The starting design is a 93-residue helical minibinder against a type II toxin-antitoxin toxin of the death-on-curing family, from Fodinicurvata.

Target sequence: MSVNSYVWPHPQAVVDRLARFMEDHDEKLVVTSPDDLSAGFERARTYADYDPQATAALLSALVFEGIVTRHALLDGNKRLAWLAAMTFLVMNGIYLDAPEEDAYEAGMSVIRHETTVADLASFIERYSRPLVE

Starting design: GLTKKQKRDLEYFAEKIHDVDLADFDAIKSYLDKARVAVRATGDKKFIASFEKYAKMFENVKNSGLTLKKKVQVLNIVMTAVLTLLSDKIDAS

The two are predicted to dock like this:
Amino acid sequence: MSVNSYVWPHPQAVVDRLARFMEDHDEKLVVTSPDDLSAGFERARTYADYDPQATAALLSALVFEGIVTRHALLDGNKRLAWLAAMTFLVMNGIYLDAPEEDAYEAGMSVIRHETTVADLASFIERYSRPLVE
Amino acid sequence: GLTKKQKRDLEYFAEKIHDVDLADFDAIKSYLDKARVAVRATGDKKFIASFEKYAKMFENVKNSGLTLKKKVQVLNIVMTAVLTLLSDKIDAS
């Protein structure tokens, strides 16, 4: 029954990286709700405490959903959600190698309530590869 | 755990890694190589192993056949993982 402990992204580190990217494109990252930002990052960690059988794919999908639905930024919530989800995967030895347009649509479909977080987890699992062989 | 010097050294490298041009692979390698000394000095085996895993990921991306644009995209994620690791260690001290 050995379940690997997952390593979790540091919220401020992820936010700072997105802010640097946005600044390079003359955009300013504005946190409109610090509490919602914190809650967005905690969603998947809380779920993992509840369900120790949760896969990395499911947990990364919950990272995405938790951040995007809390909408804690004025702009850039989708980008934050993907950066956080992909950072979670990389920290746990996994790289999401999906076509850009497919990843965009998979994320948008969840946002639009056309698919579930479980559907997003399936997408992530399909395109996940070990980062270090 | 960390000494005052160890914390200062890790903070320094976290700042350099945050600011580095992701297309400047030599600069990234230089900062990771120097940061390794500070990381190993902590004696924290799990922290060291995680750092070495991410440093290996950087080398794999650098040496891959990916386009420069794709390498930078992947390195943005890998370096975010390094920053998370360093920040967690610094905050725990």
């Amino acid at each position: 029954m050995s379940v690997n402990s997952y390593v979790w992204p540091h919220p401020q580190a992820v936010v700072d990286r997105l802010a640097r990217f946005m600044e390079d494109h003359d955009e300013k990252l504005v946190v409109t709700s610090p509490d919602d930002l914190s809650a967005g990052f905690e969603r998947a960690r809380t779920y993992a405490d509840y369900d120790p059988q949760a896969t990395a794919a499911l947990l990364s999908a919950l990272v995405f959903e938790g951040i995007v639905t809390r909408h804690a930024l004025l702009d850039g919530n989708k980008r934050l959600a993907w950066l956080a989800a992909m950072t979670f995967l990389v920290m746990n030895g996994i790289y999401l190698d999906a076509p850009e347009e497919d990843a965009y649509e998979a994320g948008m479909s969840v946002i639009r309530h056309e698919t579930t977080v479980a559907d997003l987890a399936s997408f992530i699992e399909r395109y996940s590869r070990p980062l270090v062989e | 755990g960390l000494t005052k010097k160890q914390k200062r050294d890790l903070e320094y490298f976290a700042e350099k890694i945050h600011d580095v041009d992701l297309a400047d692979f030599d600069a990234i390698k230089s900062y990771l190589d120097k940061a390794r000394v500070a990381v190993r000095a902590t004696g924290d085996k799990k922290f060291i192993a995680s750092f070495e895993k991410y440093a290996k990921m950087f080398e794999n991306v650098k040496n891959s056949g990916l386009t420069l644009k794709k390498k930078v995209q992947v390195l943005n994620i890998v370096m975010t993982a390094v920053l998370t690791l360093l920040s967690d260690k610094i905050d725990a001290s």

The binder's fourth helix lies across the target, running from target Tyr95 past Met86, Thr87, Val90 and Met91 to His10. Its first helix meets target Asp16, Arg17 and Arg20, while its third reaches Met91, Leu131 and Val132. All structures and binding changes here come from a prediction model's assessment of each variant, not from measurement. Each trial makes one replacement in the best design so far.

## Trial 1: I77V

Problem: Binder Ile77, on helix 4, rests against target Met86 and Val90. What would you expect from I77V?

Solution: Expect roughly unchanged binding. Valine keeps both contacts, so the extra carbon of isoleucine seems to add little. Ile77 stays.

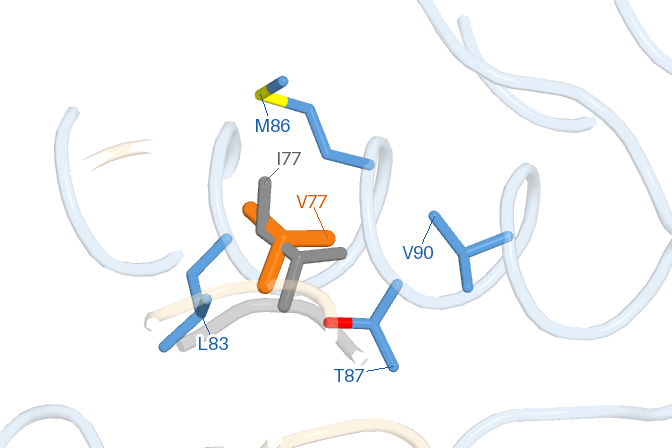
I77V near target Leu83, Met86, Thr87 and Val90, with the old side chain gray, the new one orange and target residues blue. In every panel, a dashed line is a polar contact in that particular model; the discussion ignores those that don't recur across predictions.

## Trial 2: K56L

Problem: Binder Lys56, on helix 3, leans on target Val132. Does K56L strengthen, weaken or preserve binding?

Solution: Preserves it, by this prediction. Leucine also meets Val132, probably doing what lysine's carbon chain does, though binder Lys53 loses its hydrogen bond to the target's Met91 backbone. Lys56 stays.

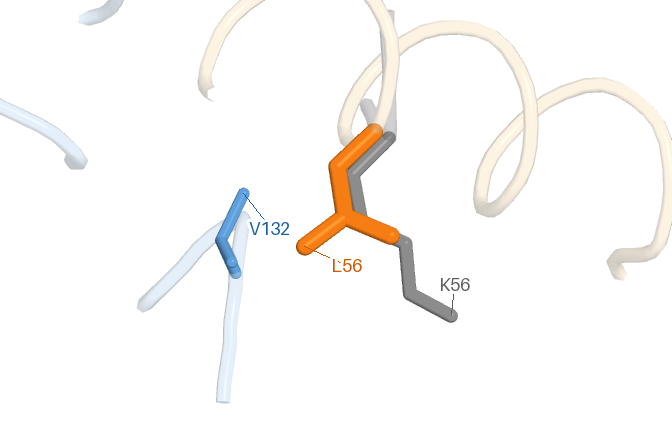
K56L beside target Val132.

## Trial 3: I77Y

Problem: Binder Ile77 touches target Met86 and Val90. Should I expect I77Y to leave binding intact, or change it?

Solution: The predicted change is large and for the better. Tyrosine keeps both contacts and reaches target Leu83, suggesting that its ring covers this hydrophobic patch more fully. Elsewhere, binder His18 settles against target Arg17 and Arg20, and binder Asp19 forms a salt bridge with Arg20. I77Y is carried forward.

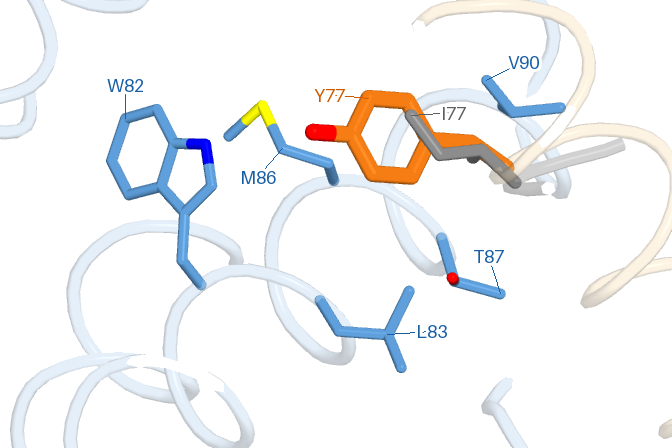
I77Y among target Trp82, Leu83, Met86, Thr87 and Val90.

## Trial 4: S87T

Problem: Binder Ser87, on helix 4, sits against target His10. Could you say whether S87T is favourable?

Solution: No, it is predicted to be unfavourable. Threonine still touches His10, but binder His18 loses its packing with target Arg17, and binder Val74 with target Leu131. The added methyl may nudge the binder out of position. Ser87 stays.

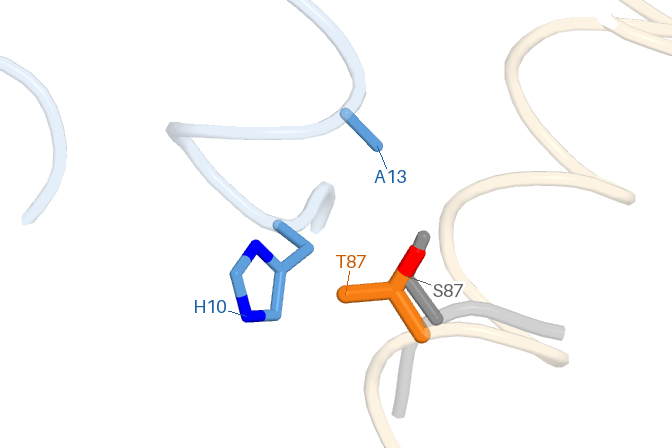
S87T near target His10 and Ala13.

## Trial 5: E15L

Problem: Binder Glu15, on helix 1, forms a salt bridge with target Arg20. What would you expect from E15L?

Solution: Expect much weaker binding. Leucine finds no lasting partner on the target, and losing the charge pair is the likely cause. Glu15 stays.

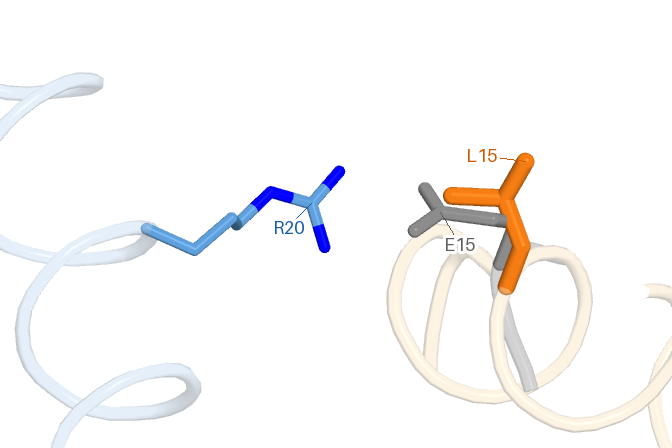
E15L beside target Arg20.

## Trial 6: M57A

Problem: Binder Met57, on helix 3, contacts target Val90, Leu131 and Val132. What is your best estimate for M57A?

Solution: It strengthens binding, by this estimate. Alanine touches only Leu131, while binder Thr80 gains a hydrogen bond to target Arg17. A small side chain may let the two surfaces settle together more comfortably. M57A is carried forward.

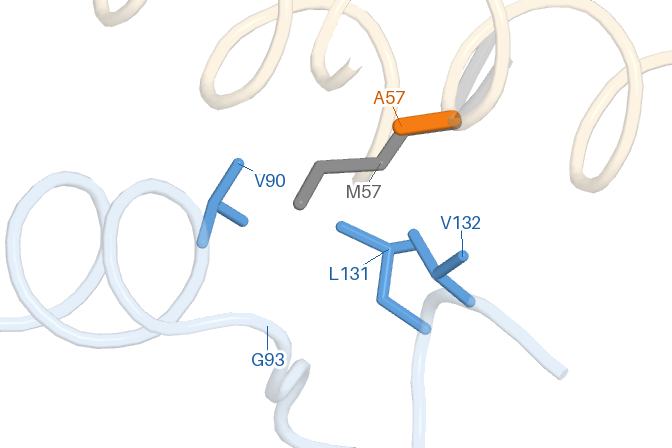
M57A near target Val90, Leu131 and Val132.

## Trial 7: D88L

Problem: Binder Asp88, on helix 4, lies against target His10. Should I expect D88L to change binding?

Solution: Expect it to leave binding intact. Leucine keeps the contact, so a negative charge seems unnecessary here, and neighbouring contacts reshuffle with no net benefit. Asp88 stays.

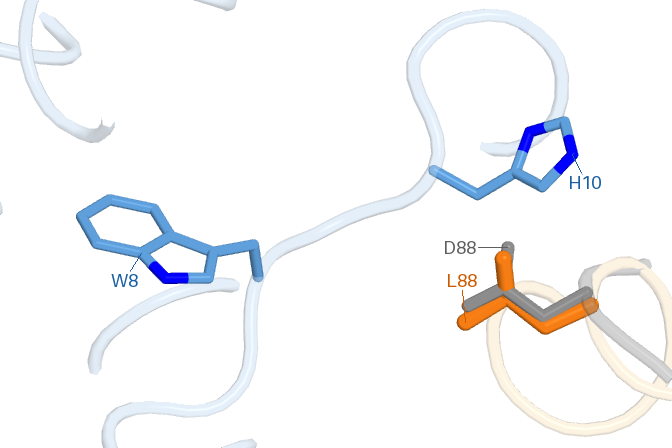
D88L near target Trp8 and His10.

## Trial 8: L66Y

Problem: Binder Leu66, in the loop before helix 4, touches target Tyr95. Is L66Y a favourable change?

Solution: No, the prediction is unfavourable. Tyrosine keeps the contact and adds a hydrogen bond to Tyr95, but binder Glu15 loses its salt bridge to target Arg20, and binder Lys70 its hydrogen bond to the target's Ala98 backbone. The larger ring may shift the whole binder. Leu66 stays.

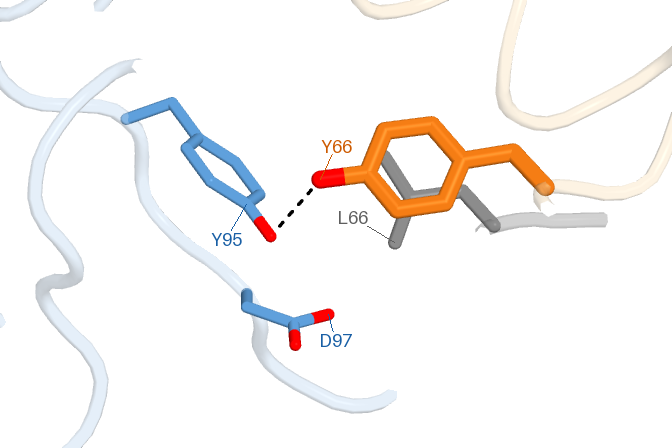
L66Y near target Tyr95 and Asp97.

## Trial 9: A81R

Problem: Binder Ala81, on helix 4, only grazes target Thr87, Val90 and Met91. What would you expect from A81R?

Solution: Expect much weaker binding. The model cannot place this variant with confidence, so its contacts are unknown. A long, charged side chain probably has no room against this largely nonpolar surface. Ala81 stays.

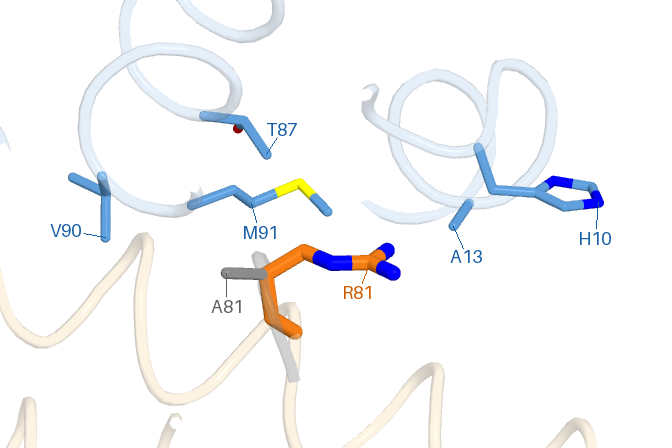
A81R near target Thr87, Val90 and Met91.

## Trial 10: A57V

Problem: Binder Ala57 touches target Leu131. Does A57V strengthen, weaken or preserve binding?

Solution: Weakens it greatly, by this prediction. Valine adds a contact with target Val132, but binder Leu66 comes away from target Tyr95. Since methionine also trails alanine, space seems tight here, and valine's branching suits a helix poorly. Ala57 stays.

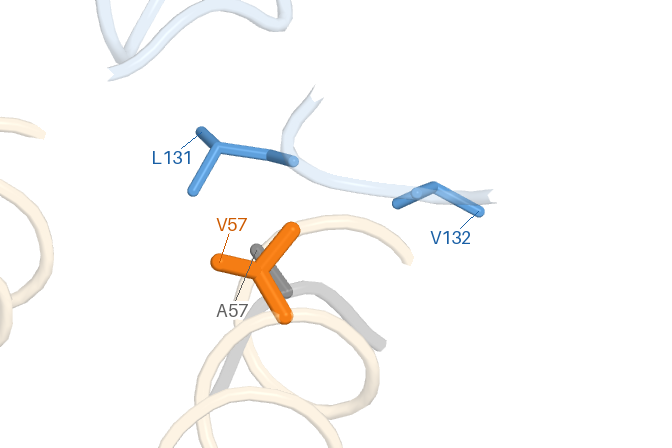
A57V beside target Leu131 and Val132.

## Trial 11: T84F

Problem: Binder Thr84, on helix 4, touches target Pro9, His10 and Met91 and hydrogen-bonds to the His10 backbone. Should I expect T84F to change binding?

Solution: Yes, expect a change for the worse. Phenylalanine also reaches target Ala13, Val14 and Thr87, but cannot make the hydrogen bond, and binder His18 loses contacts with target Asp16 and Arg17. The ring may wedge the surfaces apart. Thr84 stays.

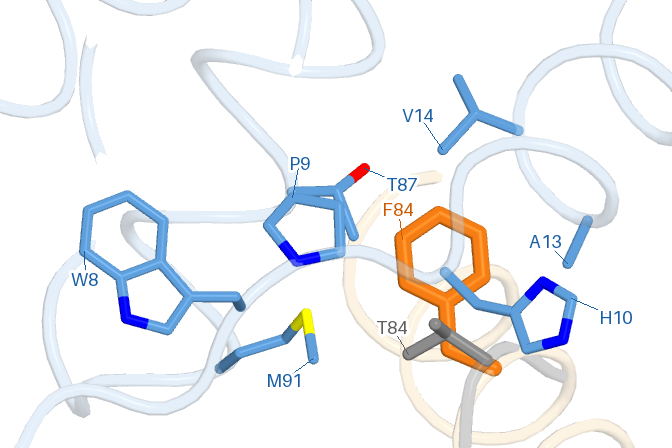
T84F among target Pro9, His10, Ala13, Val14, Thr87 and Met91.

## Trial 12: K56M

Problem: Binder Lys56 now just brushes target Val132. Could you say whether K56M is favourable?

Solution: It is predicted to be neutral. Methionine makes fuller contact with Val132, but, as with leucine, a nonpolar side chain here seems to add little. Lys56 stays.

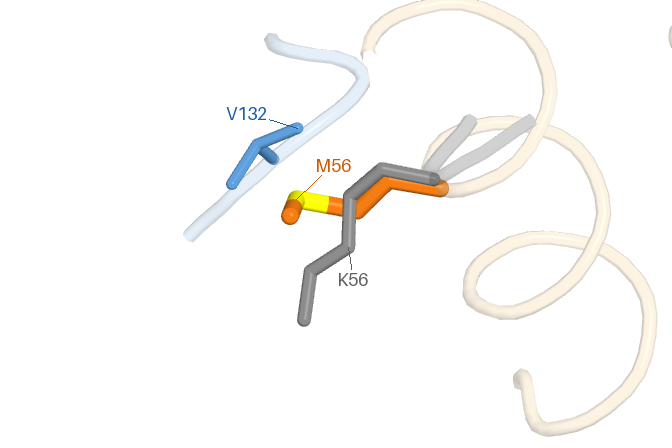
K56M beside target Val132.

## Trial 13: T84W

Problem: Binder Thr84 sits against target Pro9, His10 and Met91, hydrogen-bonded to the His10 backbone. What would you expect from T84W?

Solution: Expect much weaker binding. Tryptophan touches target His10, Ala13 and Met91 without that bond, and binder Ser87 and Asp88 both lose His10. The still larger ring likely pushes this end of the helix away. Thr84 stays.

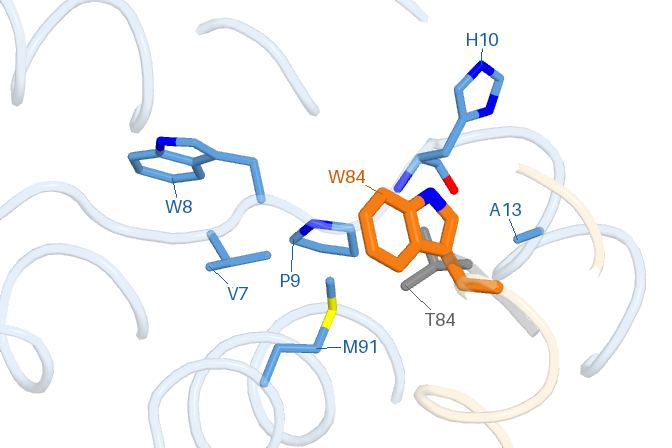
T84W near target Pro9, His10, Ala13 and Met91.

## Trial 14: T80N

Problem: Binder Thr80, on helix 4, lies against target Arg17 and Thr87 and hydrogen-bonds to Arg17. What is your best estimate for T80N?

Solution: It weakens binding sharply, by this estimate. Asparagine touches both residues and target Val14, but hydrogen-bonds to Thr87 instead. Helix 1 loses several contacts, including the salt bridge from binder Glu15 to target Arg20, so the longer, more polar side chain may unsettle this region. Thr80 stays.

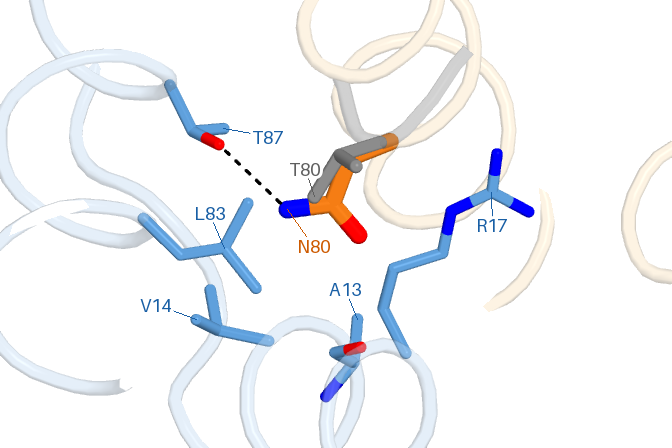
T80N near target Val14, Arg17 and Thr87.

## Trial 15: L83Y

Problem: Binder Leu83, on helix 4, makes slight contact with target Ala13 and Arg17. Should I expect L83Y to leave binding intact?

Solution: Yes, intact as modelled. Tyrosine lies against target Ala13 and Asp16 and hydrogen-bonds to Asp16. However, binder His18 loses Asp16, and binder Thr84 loses its bond to the target's His10 backbone, so gains and losses may cancel. Leu83 stays.

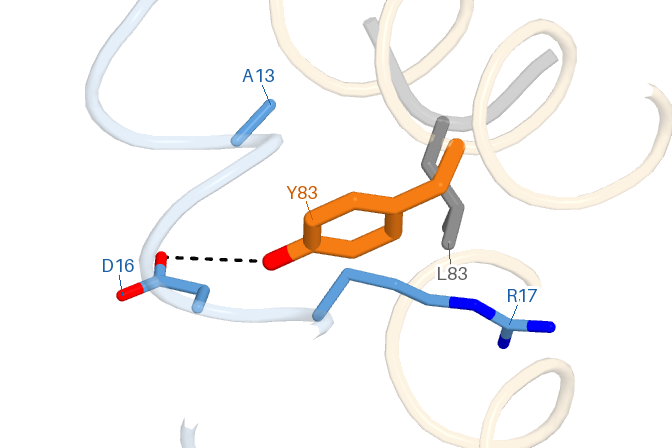
L83Y near target Ala13, Asp16 and Arg17.

## Trial 16: E15W

Problem: Binder Glu15 pairs with the positive charge of target Arg20. Is E15W a favourable change?

Solution: No, it is predicted to be highly unfavourable. Tryptophan can stack against arginine, but here, like leucine, it makes no stable contact. Both results point to a need for negative charge. Glu15 stays.

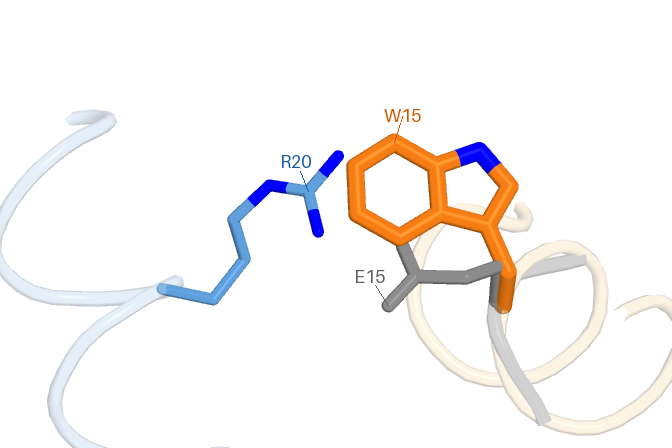
E15W beside target Arg20.

## Trial 17: T84S

Problem: Binder Thr84 contacts target Pro9, His10 and Met91, with its hydrogen bond to the His10 backbone. What would you expect from T84S?

Solution: Expect stronger binding. Serine keeps the hydrogen bond and the Met91 contact while shedding the other packing, and the gain comes even though binder Thr80 loses its hydrogen bond to target Arg17. Together with the aromatic results, this suggests a cramped site that rewards a small hydroxyl-bearing residue. T84S is carried forward.

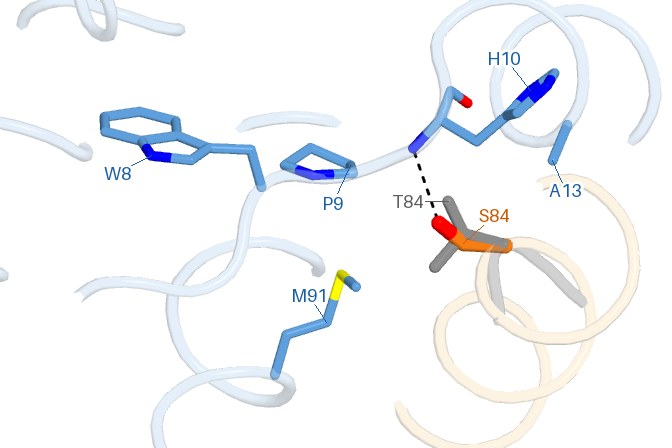
T84S near target Pro9, His10 and Met91.

## Trial 18: K70R

Problem: Binder Lys70, on helix 4, forms a salt bridge with target Asp97. Does K70R strengthen, weaken or preserve binding?

Solution: Preserves it, by this prediction. Arginine hydrogen-bonds to the target's Ala98 backbone instead, apparently an even exchange. Lys70 stays.

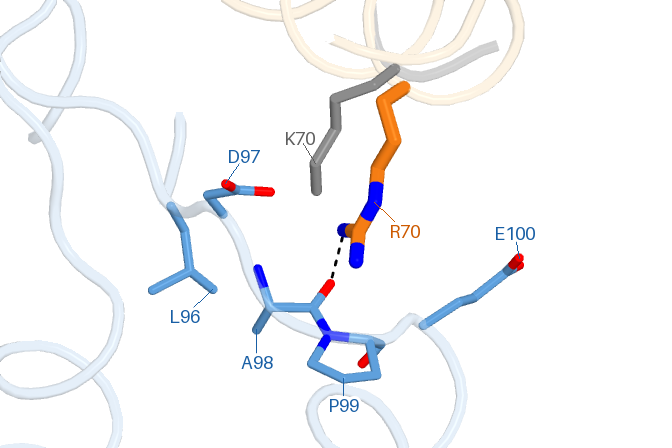
K70R near target Asp97, Ala98 and Glu100.

## Trial 19: Y54V

Problem: Binder Tyr54, on helix 3, rests on target Met91. Should I expect Y54V to change binding?

Solution: Expect it to leave binding intact. Valine has no lasting contact with the target, so the ring seems dispensable, though new contacts from binder Thr80 to target Leu83 and from binder Leu83 to target Ala13 may compensate. Tyr54 stays.

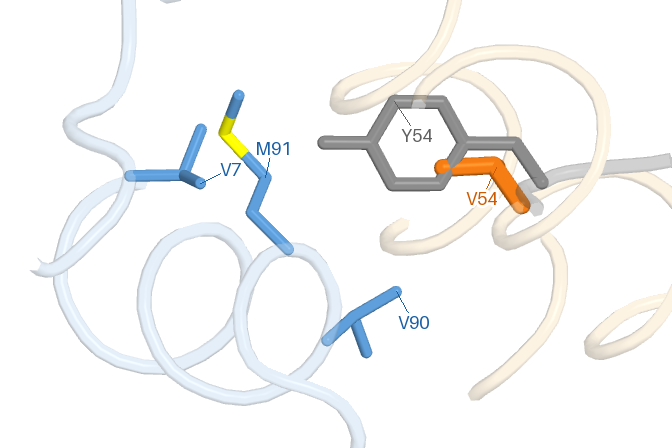
Y54V near target Val90 and Met91.

## What this target wants

The best design overall is M57A/I77Y/T84S, with a confidently modelled interface and much stronger predicted binding than the start.

Final design: GLTKKQKRDLEYFAEKIHDVDLADFDAIKSYLDKARVAVRATGDKKFIASFEKYAKAFENVKNSGLTLKKKVQVLNYVMTAVLSLLSDKIDAS

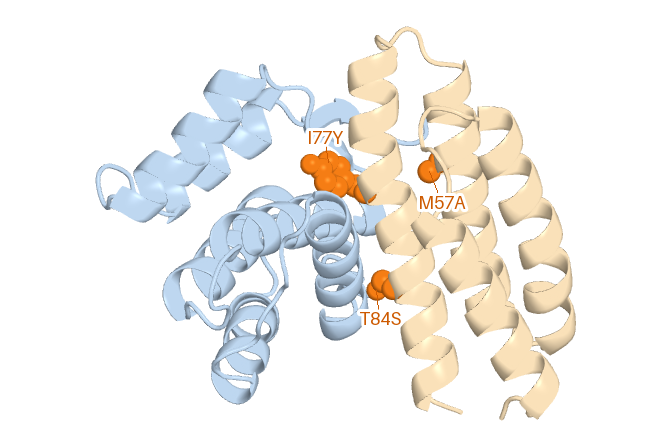
The final complex, with the target pale blue, the binder pale orange and side chains that differ from the start as orange spheres.

The predictions favor an interface carried by binder helix 4, with tyrosine at 77 covering target Leu83, Met86 and Val90. Further along, they favor compact side chains: threonine at 80 beside target Arg17, alanine at 81 facing target Met91, serine at 84 bonded to the target's His10 backbone, and serine at 87. On the flanks, they favor glutamate at binder position 15 opposite target Arg20, alanine at 57 against target Leu131, and leucine at 66 against target Tyr95.

Binder positions 54, 56, 70, 83 and 88 tolerate the replacements tried, with no predicted gain. The predictions argue against removing the charge at 15, adding bulk at 57, 66, 80, 81, 84 or 87, and choosing a side chain simply because it touches more of the target.